Mutating a nanobody against a Burkholderiales response regulator

The surface this nanobody covers on its target, a response regulator from Burkholderiales, consists of helices and their adjoining loops, where hydrophobic side chains lie among charged and polar ones. All structures and binding outcomes here come from computation rather than experiment.

Target sequence: MYDSINFDVFDNKQMTLPRILVVEDNPDSLFLAAEILRTLGYDVDTAESGELALKQLSANPRDILFTDVSLPGMSGIDLARAAHAQYPTLRIIFATGYGDTLTRSLDFAAATIRKPYDLDQLQAALAG

Starting nanobody: EVQLVESGGGLVQAGGSLRLSCAASGFTVSDDVMTWYRQAPGKEREWVAAIIDNGPTFYADSVKGRFTISRDNSKNTVYLQMNSLKPEDTAVYYCNVLIERGGIYADSYWGQGTQVTVSS

In silico complex, binder last:
């Protein structure tokens, strides 16, 4: 009777959680963001640049792209446009020091969270 | 030693075409991202196009539909075909490669650039 309590919950959690790619040029910030998401139970990959993020997306499909706007070389906006064009079901979430006005020129939906963000803000953005 | 040498730049009238080449040496192409950037006088360097191995290609909105990035692995060379050129495309064009070392780390290498000038 007691041995089966967690099987359905465990299977449902793994089957329903989105796979996330986190993009951030600062290695310490990237590690922290990835660890927070992994603690919440998500499958998380990381990239230090937009260019590397595109390579990872082409190799391993993701459900959410969680990216800084300010990246060296390819910006987070450039990354989001390129990724959306190739992967139209990919959800885009921006982390920025500015509000969503930097992303208002996009012709597709994207969420924005302001740094520094807390766990509640992150979970709200992920929920969609 | 990784080296990138751009060529094919020049002076062209608006509406014209150029093909840039980026000849690479010192690495075996397998897991890399080859990228074109450009820098106009007094401006920051901006991303133009990327190709991942022989697979997907990606373009900045300002050049989409006009520029095509491609690769010939037998010549270890990446190309940028630029059609319908505009004066706004005037810049030094740089080739870049990111070579993965494992995980999230990569080494970045730049060429010397080639000048493209589009006259009205």

Numbering runs sequentially along each chain, without an antibody scheme. The nanobody uses its three variable loops, CDR1, CDR2 and CDR3, along with part of its framework. Each design adds a mutation to the parent, the best design so far.

Mutating Ile52 to Asn in CDR2 gives a design predicted to bind far more weakly. The isoleucine rests against the target's Leu54 and Lys55, whereas the mutant cannot be placed reliably on the target. A polar amide is probably a poor partner for leucine and the hydrocarbon stem of lysine.

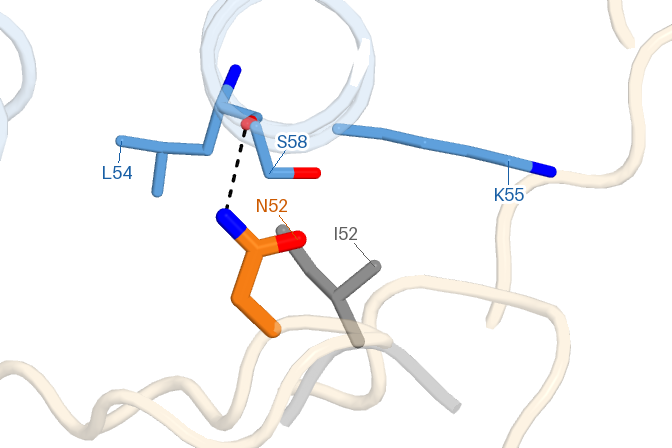
Ile52 (gray) to Asn (orange), with the target's Leu54, Lys55 and Ser58 in blue. Only one of the repeated predictions is pictured each time, with dashes for its possible hydrogen bonds; only those that persist from model to model count as bonds in the text.

Val33 to Ile, in CDR1, leaves predicted binding about the same. Valine touches the target's Lys55, and isoleucine also reaches its Glu51 and Leu52, while the binder's Glu100 gains a salt bridge to that lysine. Extra contacts need not improve a design, and the parent stays.

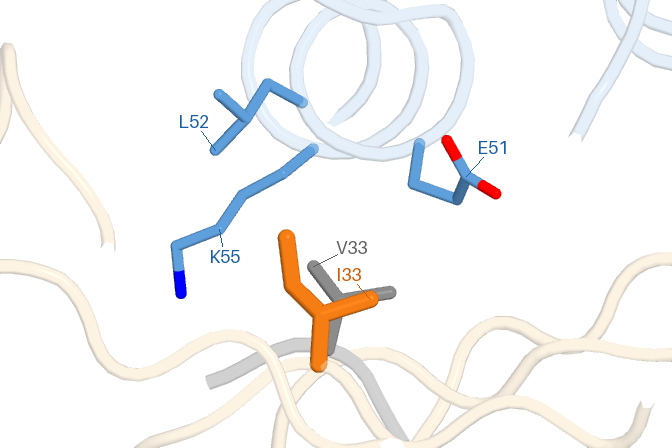
Val33 to Ile, beside the target's Glu51, Leu52 and Lys55.

With Pro56 changed to Ala in CDR2, the nanobody is predicted to bind about as tightly as before. Alanine loses proline's contact with the target's Ser58, and the binder's Glu100 trades packing against the target's Lys55 for a salt bridge. Proline seems dispensable, but the mutation is not kept.

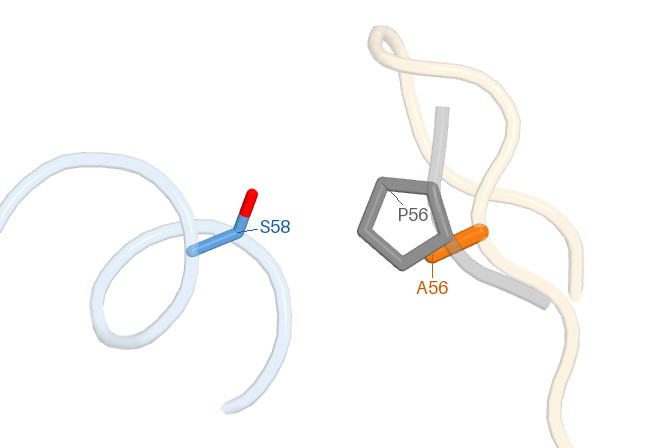
Pro56 to Ala, with the target's Ser58.

The design carrying Ile52 to Val is predicted to bind more tightly and becomes the parent. Valine preserves the contacts with the target's Leu54 and Lys55, and the binder's Leu98 now meets the target's Leu52. Shedding one carbon while staying hydrophobic may let the surfaces settle together better.

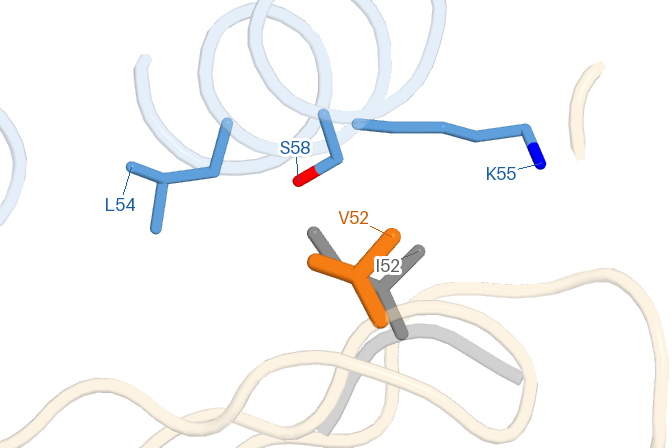
Ile52 to Val, near the target's Leu54, Lys55 and Ser58.

On this new parent, Val33 to Tyr is predicted to bind far more weakly. Valine sits against the target's Glu51 and Lys55, but tyrosine yields no dependable model of the complex. Since isoleucine is tolerated here, the likely problem is too little room for an aromatic ring.

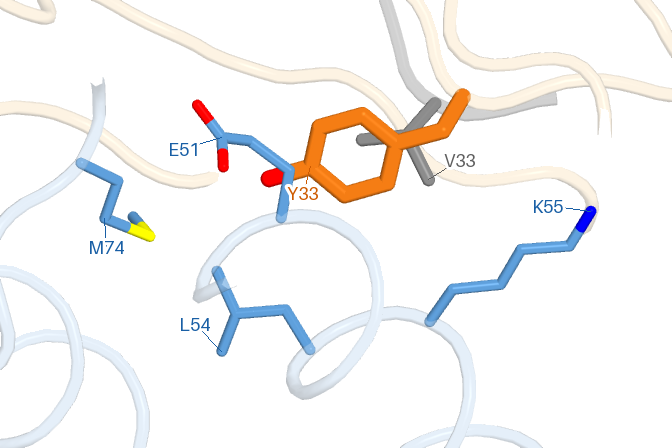
Val33 to Tyr, with the target's Glu51, Leu54, Lys55 and Met74.

Changing Pro56 to Val produces a nanobody predicted to bind far more tightly. Proline only grazes the target's Ser58 and Gln86 in the parent, while valine packs against that serine. Its CDR2 neighbours gain too: Asp53 lies against the target's Lys55, Asn54 hydrogen-bonds to the target's Ser58, and Phe58 reaches the target's Tyr87. Alanine brought no benefit on the earlier parent, so valine's branched side chain probably matters beyond the removal of proline's rigid ring. The parent now carries Val52 and Val56.

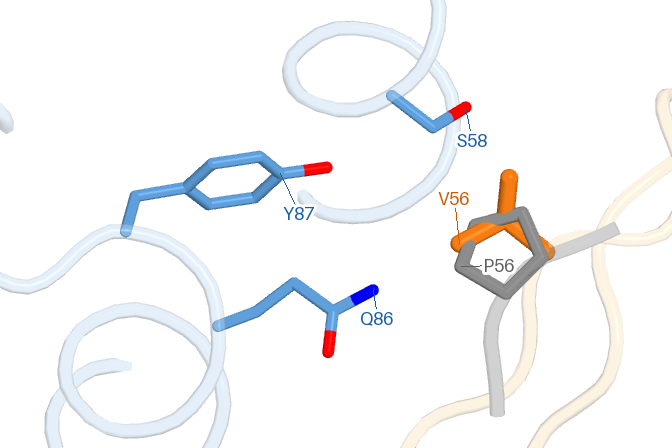
Pro56 to Val, alongside the target's Ser58, Gln86 and Tyr87.

When Thr35 in CDR1 is mutated to Tyr, the design is predicted to bind far more weakly. Threonine just brushes the target's Glu51, and with tyrosine no convincing bound arrangement emerges. The ring may not fit, as a light contact does not imply spare space.

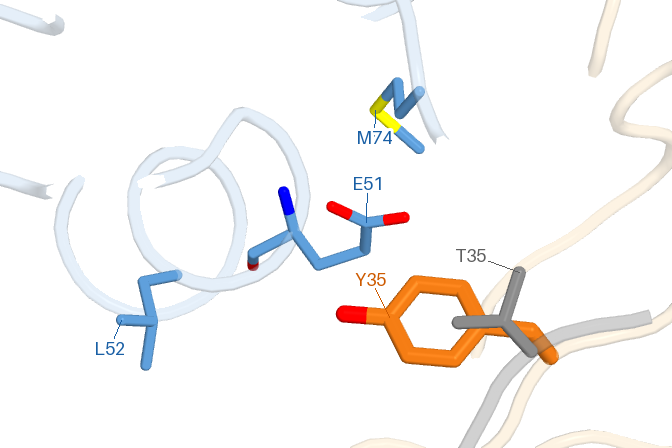
Thr35 to Tyr, with the target's Glu51, Leu52 and Met74.

Ile104 to Pro, in CDR3, makes little difference to predicted binding. Isoleucine touches the target's Pro27, whereas proline meets its Leu30, Thr46 and Ala47 and forms a backbone-to-backbone hydrogen bond with its Glu48. The exchange appears roughly even, and the parent is retained.

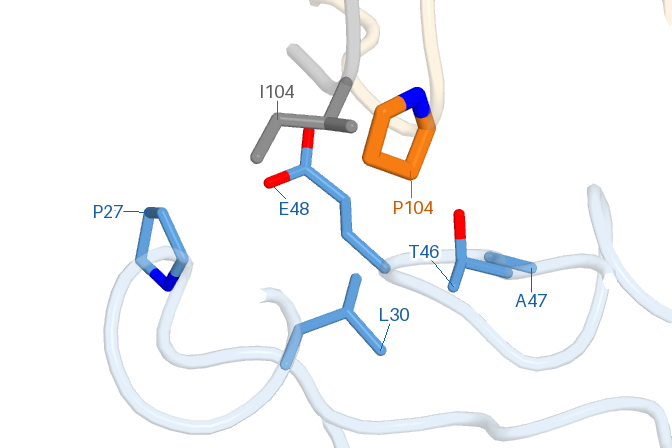
Ile104 to Pro, among the target's Pro27, Leu30, Thr46, Ala47 and Glu48.

In CDR2, Asn54 to Tyr is predicted to bind more weakly. Asparagine's hydrogen bond to the target's Ser58 disappears, and tyrosine finds no lasting contact in its place. Its hydroxyl presumably sits too far out to substitute for the short amide.

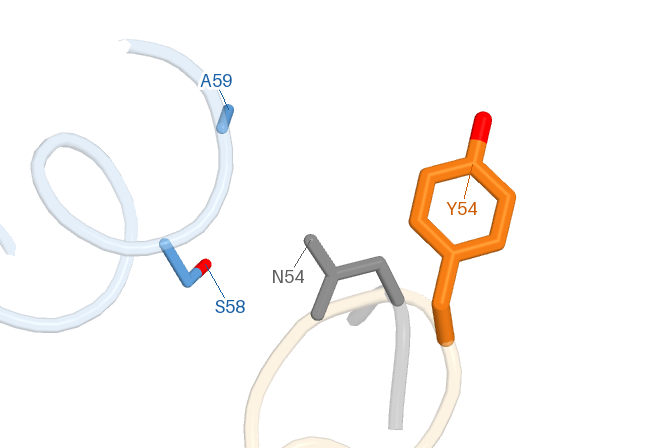
Asn54 to Tyr, near the target's Ser58 and Ala59.

Mutating Asn54 to Asp also gives a design predicted to bind more weakly. Both side chains hydrogen-bond to the target's Ser58, so the contacts do not explain the loss. One possibility is that a charged group costs more to withdraw from water than a neutral amide.

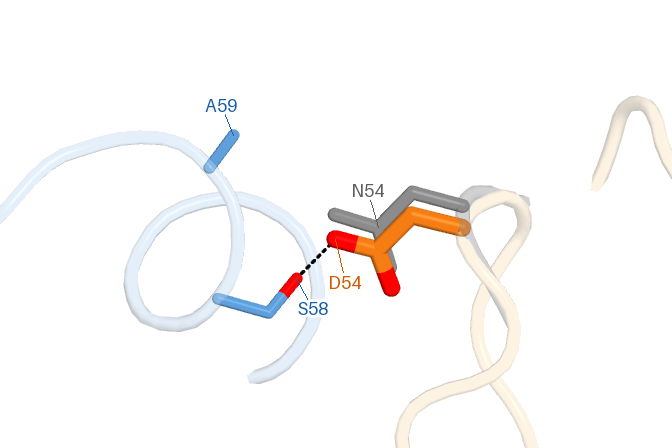
Asn54 to Asp, near the target's Ser58 and Ala59.

Predicted binding holds steady with Leu98 to Val in CDR3. Leucine lies against the target's Glu51, and valine touches both that residue and the target's Leu52. A shorter hydrophobic side chain seems adequate, though it does not displace the parent.

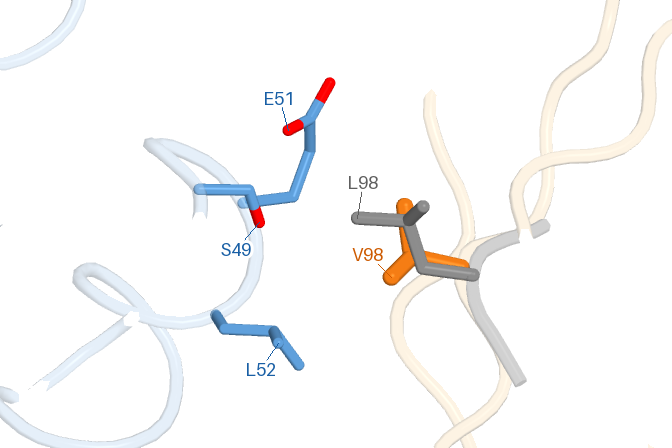
Leu98 to Val, with the target's Ser49, Glu51 and Leu52.

Ile104 to Ser is predicted to bind about as tightly as the parent, which stays. Serine gives up the target's Pro27 for hydrogen bonds to the backbone and side chain of its Thr46. The binder's Glu100, Tyr105 and Ala106 also gain packing against the target's Lys55, Glu48 and Leu52, respectively. This part of CDR3 appears to have several comparable ways to sit.

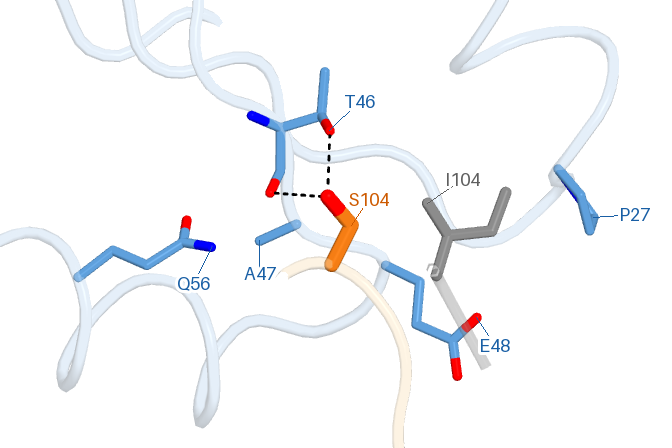
Ile104 to Ser, beside the target's Pro27, Thr46, Ala47 and Glu48.

Changing Leu98 to Ile leaves predicted binding essentially unaltered, and leucine is retained. Like valine, isoleucine keeps the contact with the target's Glu51 and adds its Leu52, suggesting that the exact aliphatic shape matters little here.

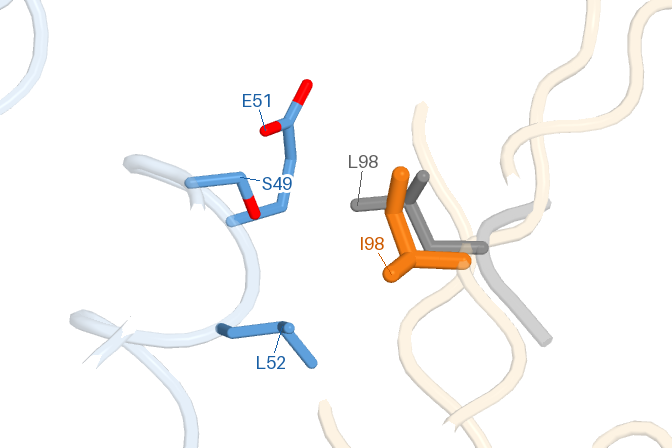
Leu98 to Ile, with the target's Ser49, Glu51 and Leu52.

With Phe58 mutated to Trp in CDR2, the nanobody is predicted to bind more weakly. Tryptophan keeps phenylalanine's contacts with the target's Leu54, Ala82, Gln86 and Tyr87 and adds its Leu57 and Ser58. In CDR3, however, Glu100 loses its salt bridge to the target's Lys55, and Ile104 leaves the target's Pro27. The larger ring may shift the whole nanobody, gaining local contact at a cost elsewhere.

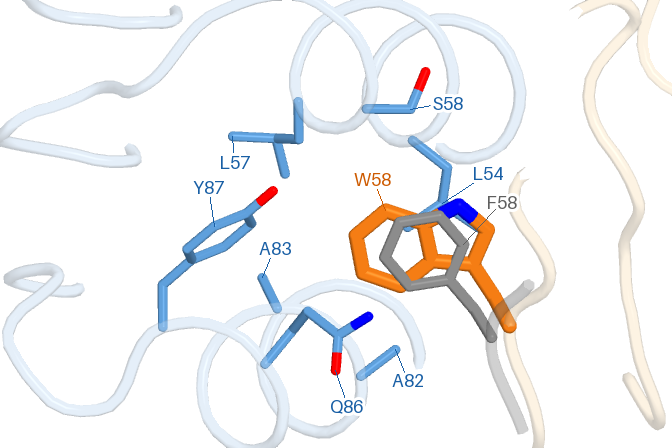
Phe58 to Trp, among the target's Leu54, Leu57, Ser58, Ala82, Gln86 and Tyr87.

The design with Ala106 to Tyr in CDR3 is predicted to bind more weakly. Alanine only skims the target's Glu48 and Leu52. Tyrosine rests on that leucine, but the binder's Glu100 loses both its own contact there and its salt bridge to the target's Lys55. The ring plausibly crowds out a more useful neighbour.

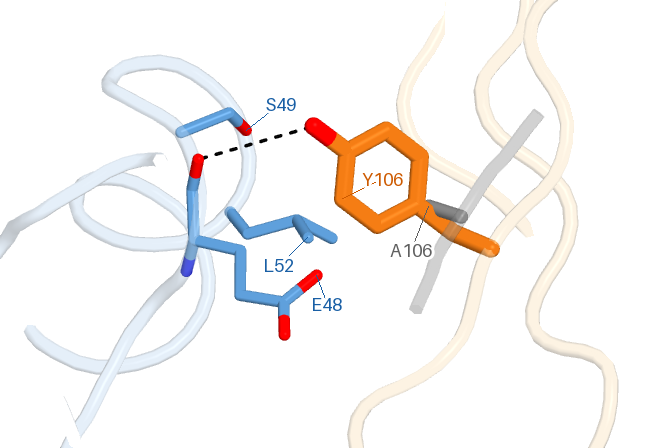
Ala106 to Tyr, near the target's Glu48, Ser49 and Leu52.

Mutate Glu100 to Tyr in CDR3, and the nanobody is predicted to bind more weakly. Glutamate lies along the target's Leu52 and pairs with its Lys55, while tyrosine hardly reaches either. A neutral ring cannot form the salt bridge, which likely contributes to the loss.

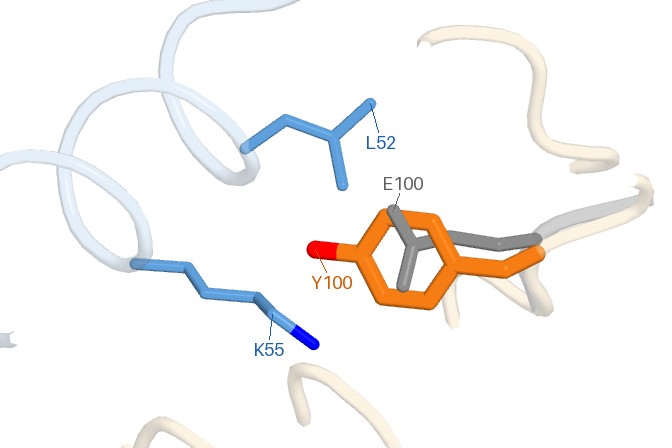
Glu100 to Tyr, with the target's Leu52 and Lys55.

Val52 to Tyr, in CDR2, is predicted to bind far more weakly. Valine fits against the target's Leu54 and Lys55, but the tyrosine mutant has no well-defined position on the target. Together with the asparagine and isoleucine results, this suggests a tight, nonpolar space.

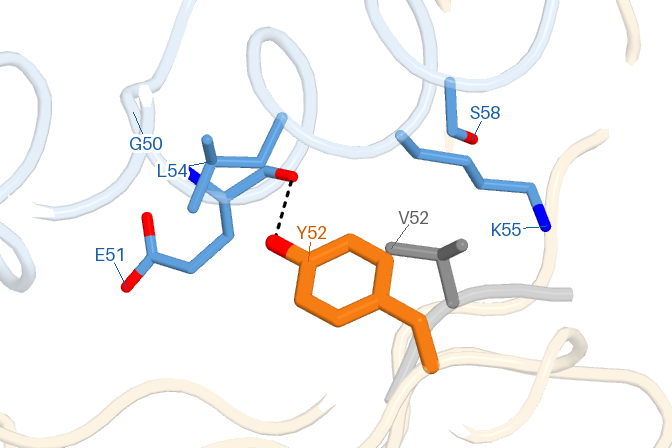
Val52 to Tyr, beside the target's Gly50, Glu51, Leu54, Lys55 and Ser58.

The best design overall carries Ile52 to Val and Pro56 to Val. It is predicted to bind far more tightly than the starting nanobody, and its interface is modelled with confidence.

Final nanobody: EVQLVESGGGLVQAGGSLRLSCAASGFTVSDDVMTWYRQAPGKEREWVAAIVDNGVTFYADSVKGRFTISRDNSKNTVYLQMNSLKPEDTAVYYCNVLIERGGIYADSYWGQGTQVTVSS

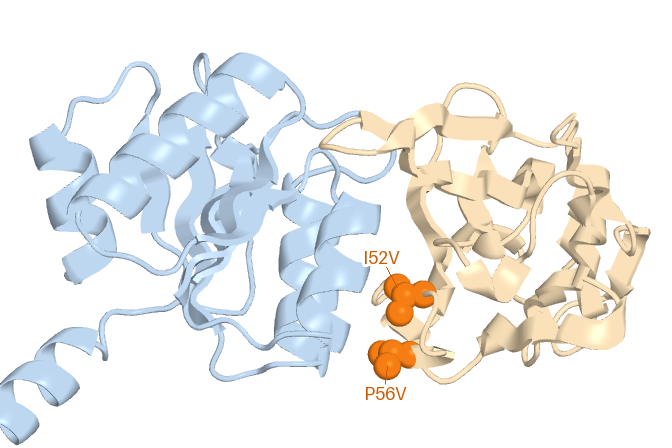
The final complex, with the target in pale blue, the binder in pale orange, and its Val52 and Val56 side chains as orange spheres.

The predictions favor a binder whose CDR2 fits closely against the target's helical Leu54, Lys55 and Ser58. On the binder, that means compact, branched valines at 52 and 56, a neutral hydrogen-bonding asparagine at 54, and phenylalanine at 58, spanning from the target's Leu54 to its Ala82, Gln86 and Tyr87. Position 33 suits valine or isoleucine, and an acidic residue at 100 pairs with the target's Lys55.

The binder's Asp53 pairs with the same lysine. In the framework, Tyr37 hydrogen-bonds to the target's Glu51 and Met74 backbone, and Trp47 covers the target's Met74, Asp78 and Ala82. These three binder positions are never varied, so their importance is inferred from contacts alone. Binder positions 98 and 104 accept the alternatives tried without predicted gain.

The predictions argue against a polar amide at binder position 52, aspartate or tyrosine at 54, tryptophan at 58, and tyrosine at 100 or 106. Above all, they favor keeping bulky rings out of positions 33, 35 and 52, where a snug fit appears to matter more than size.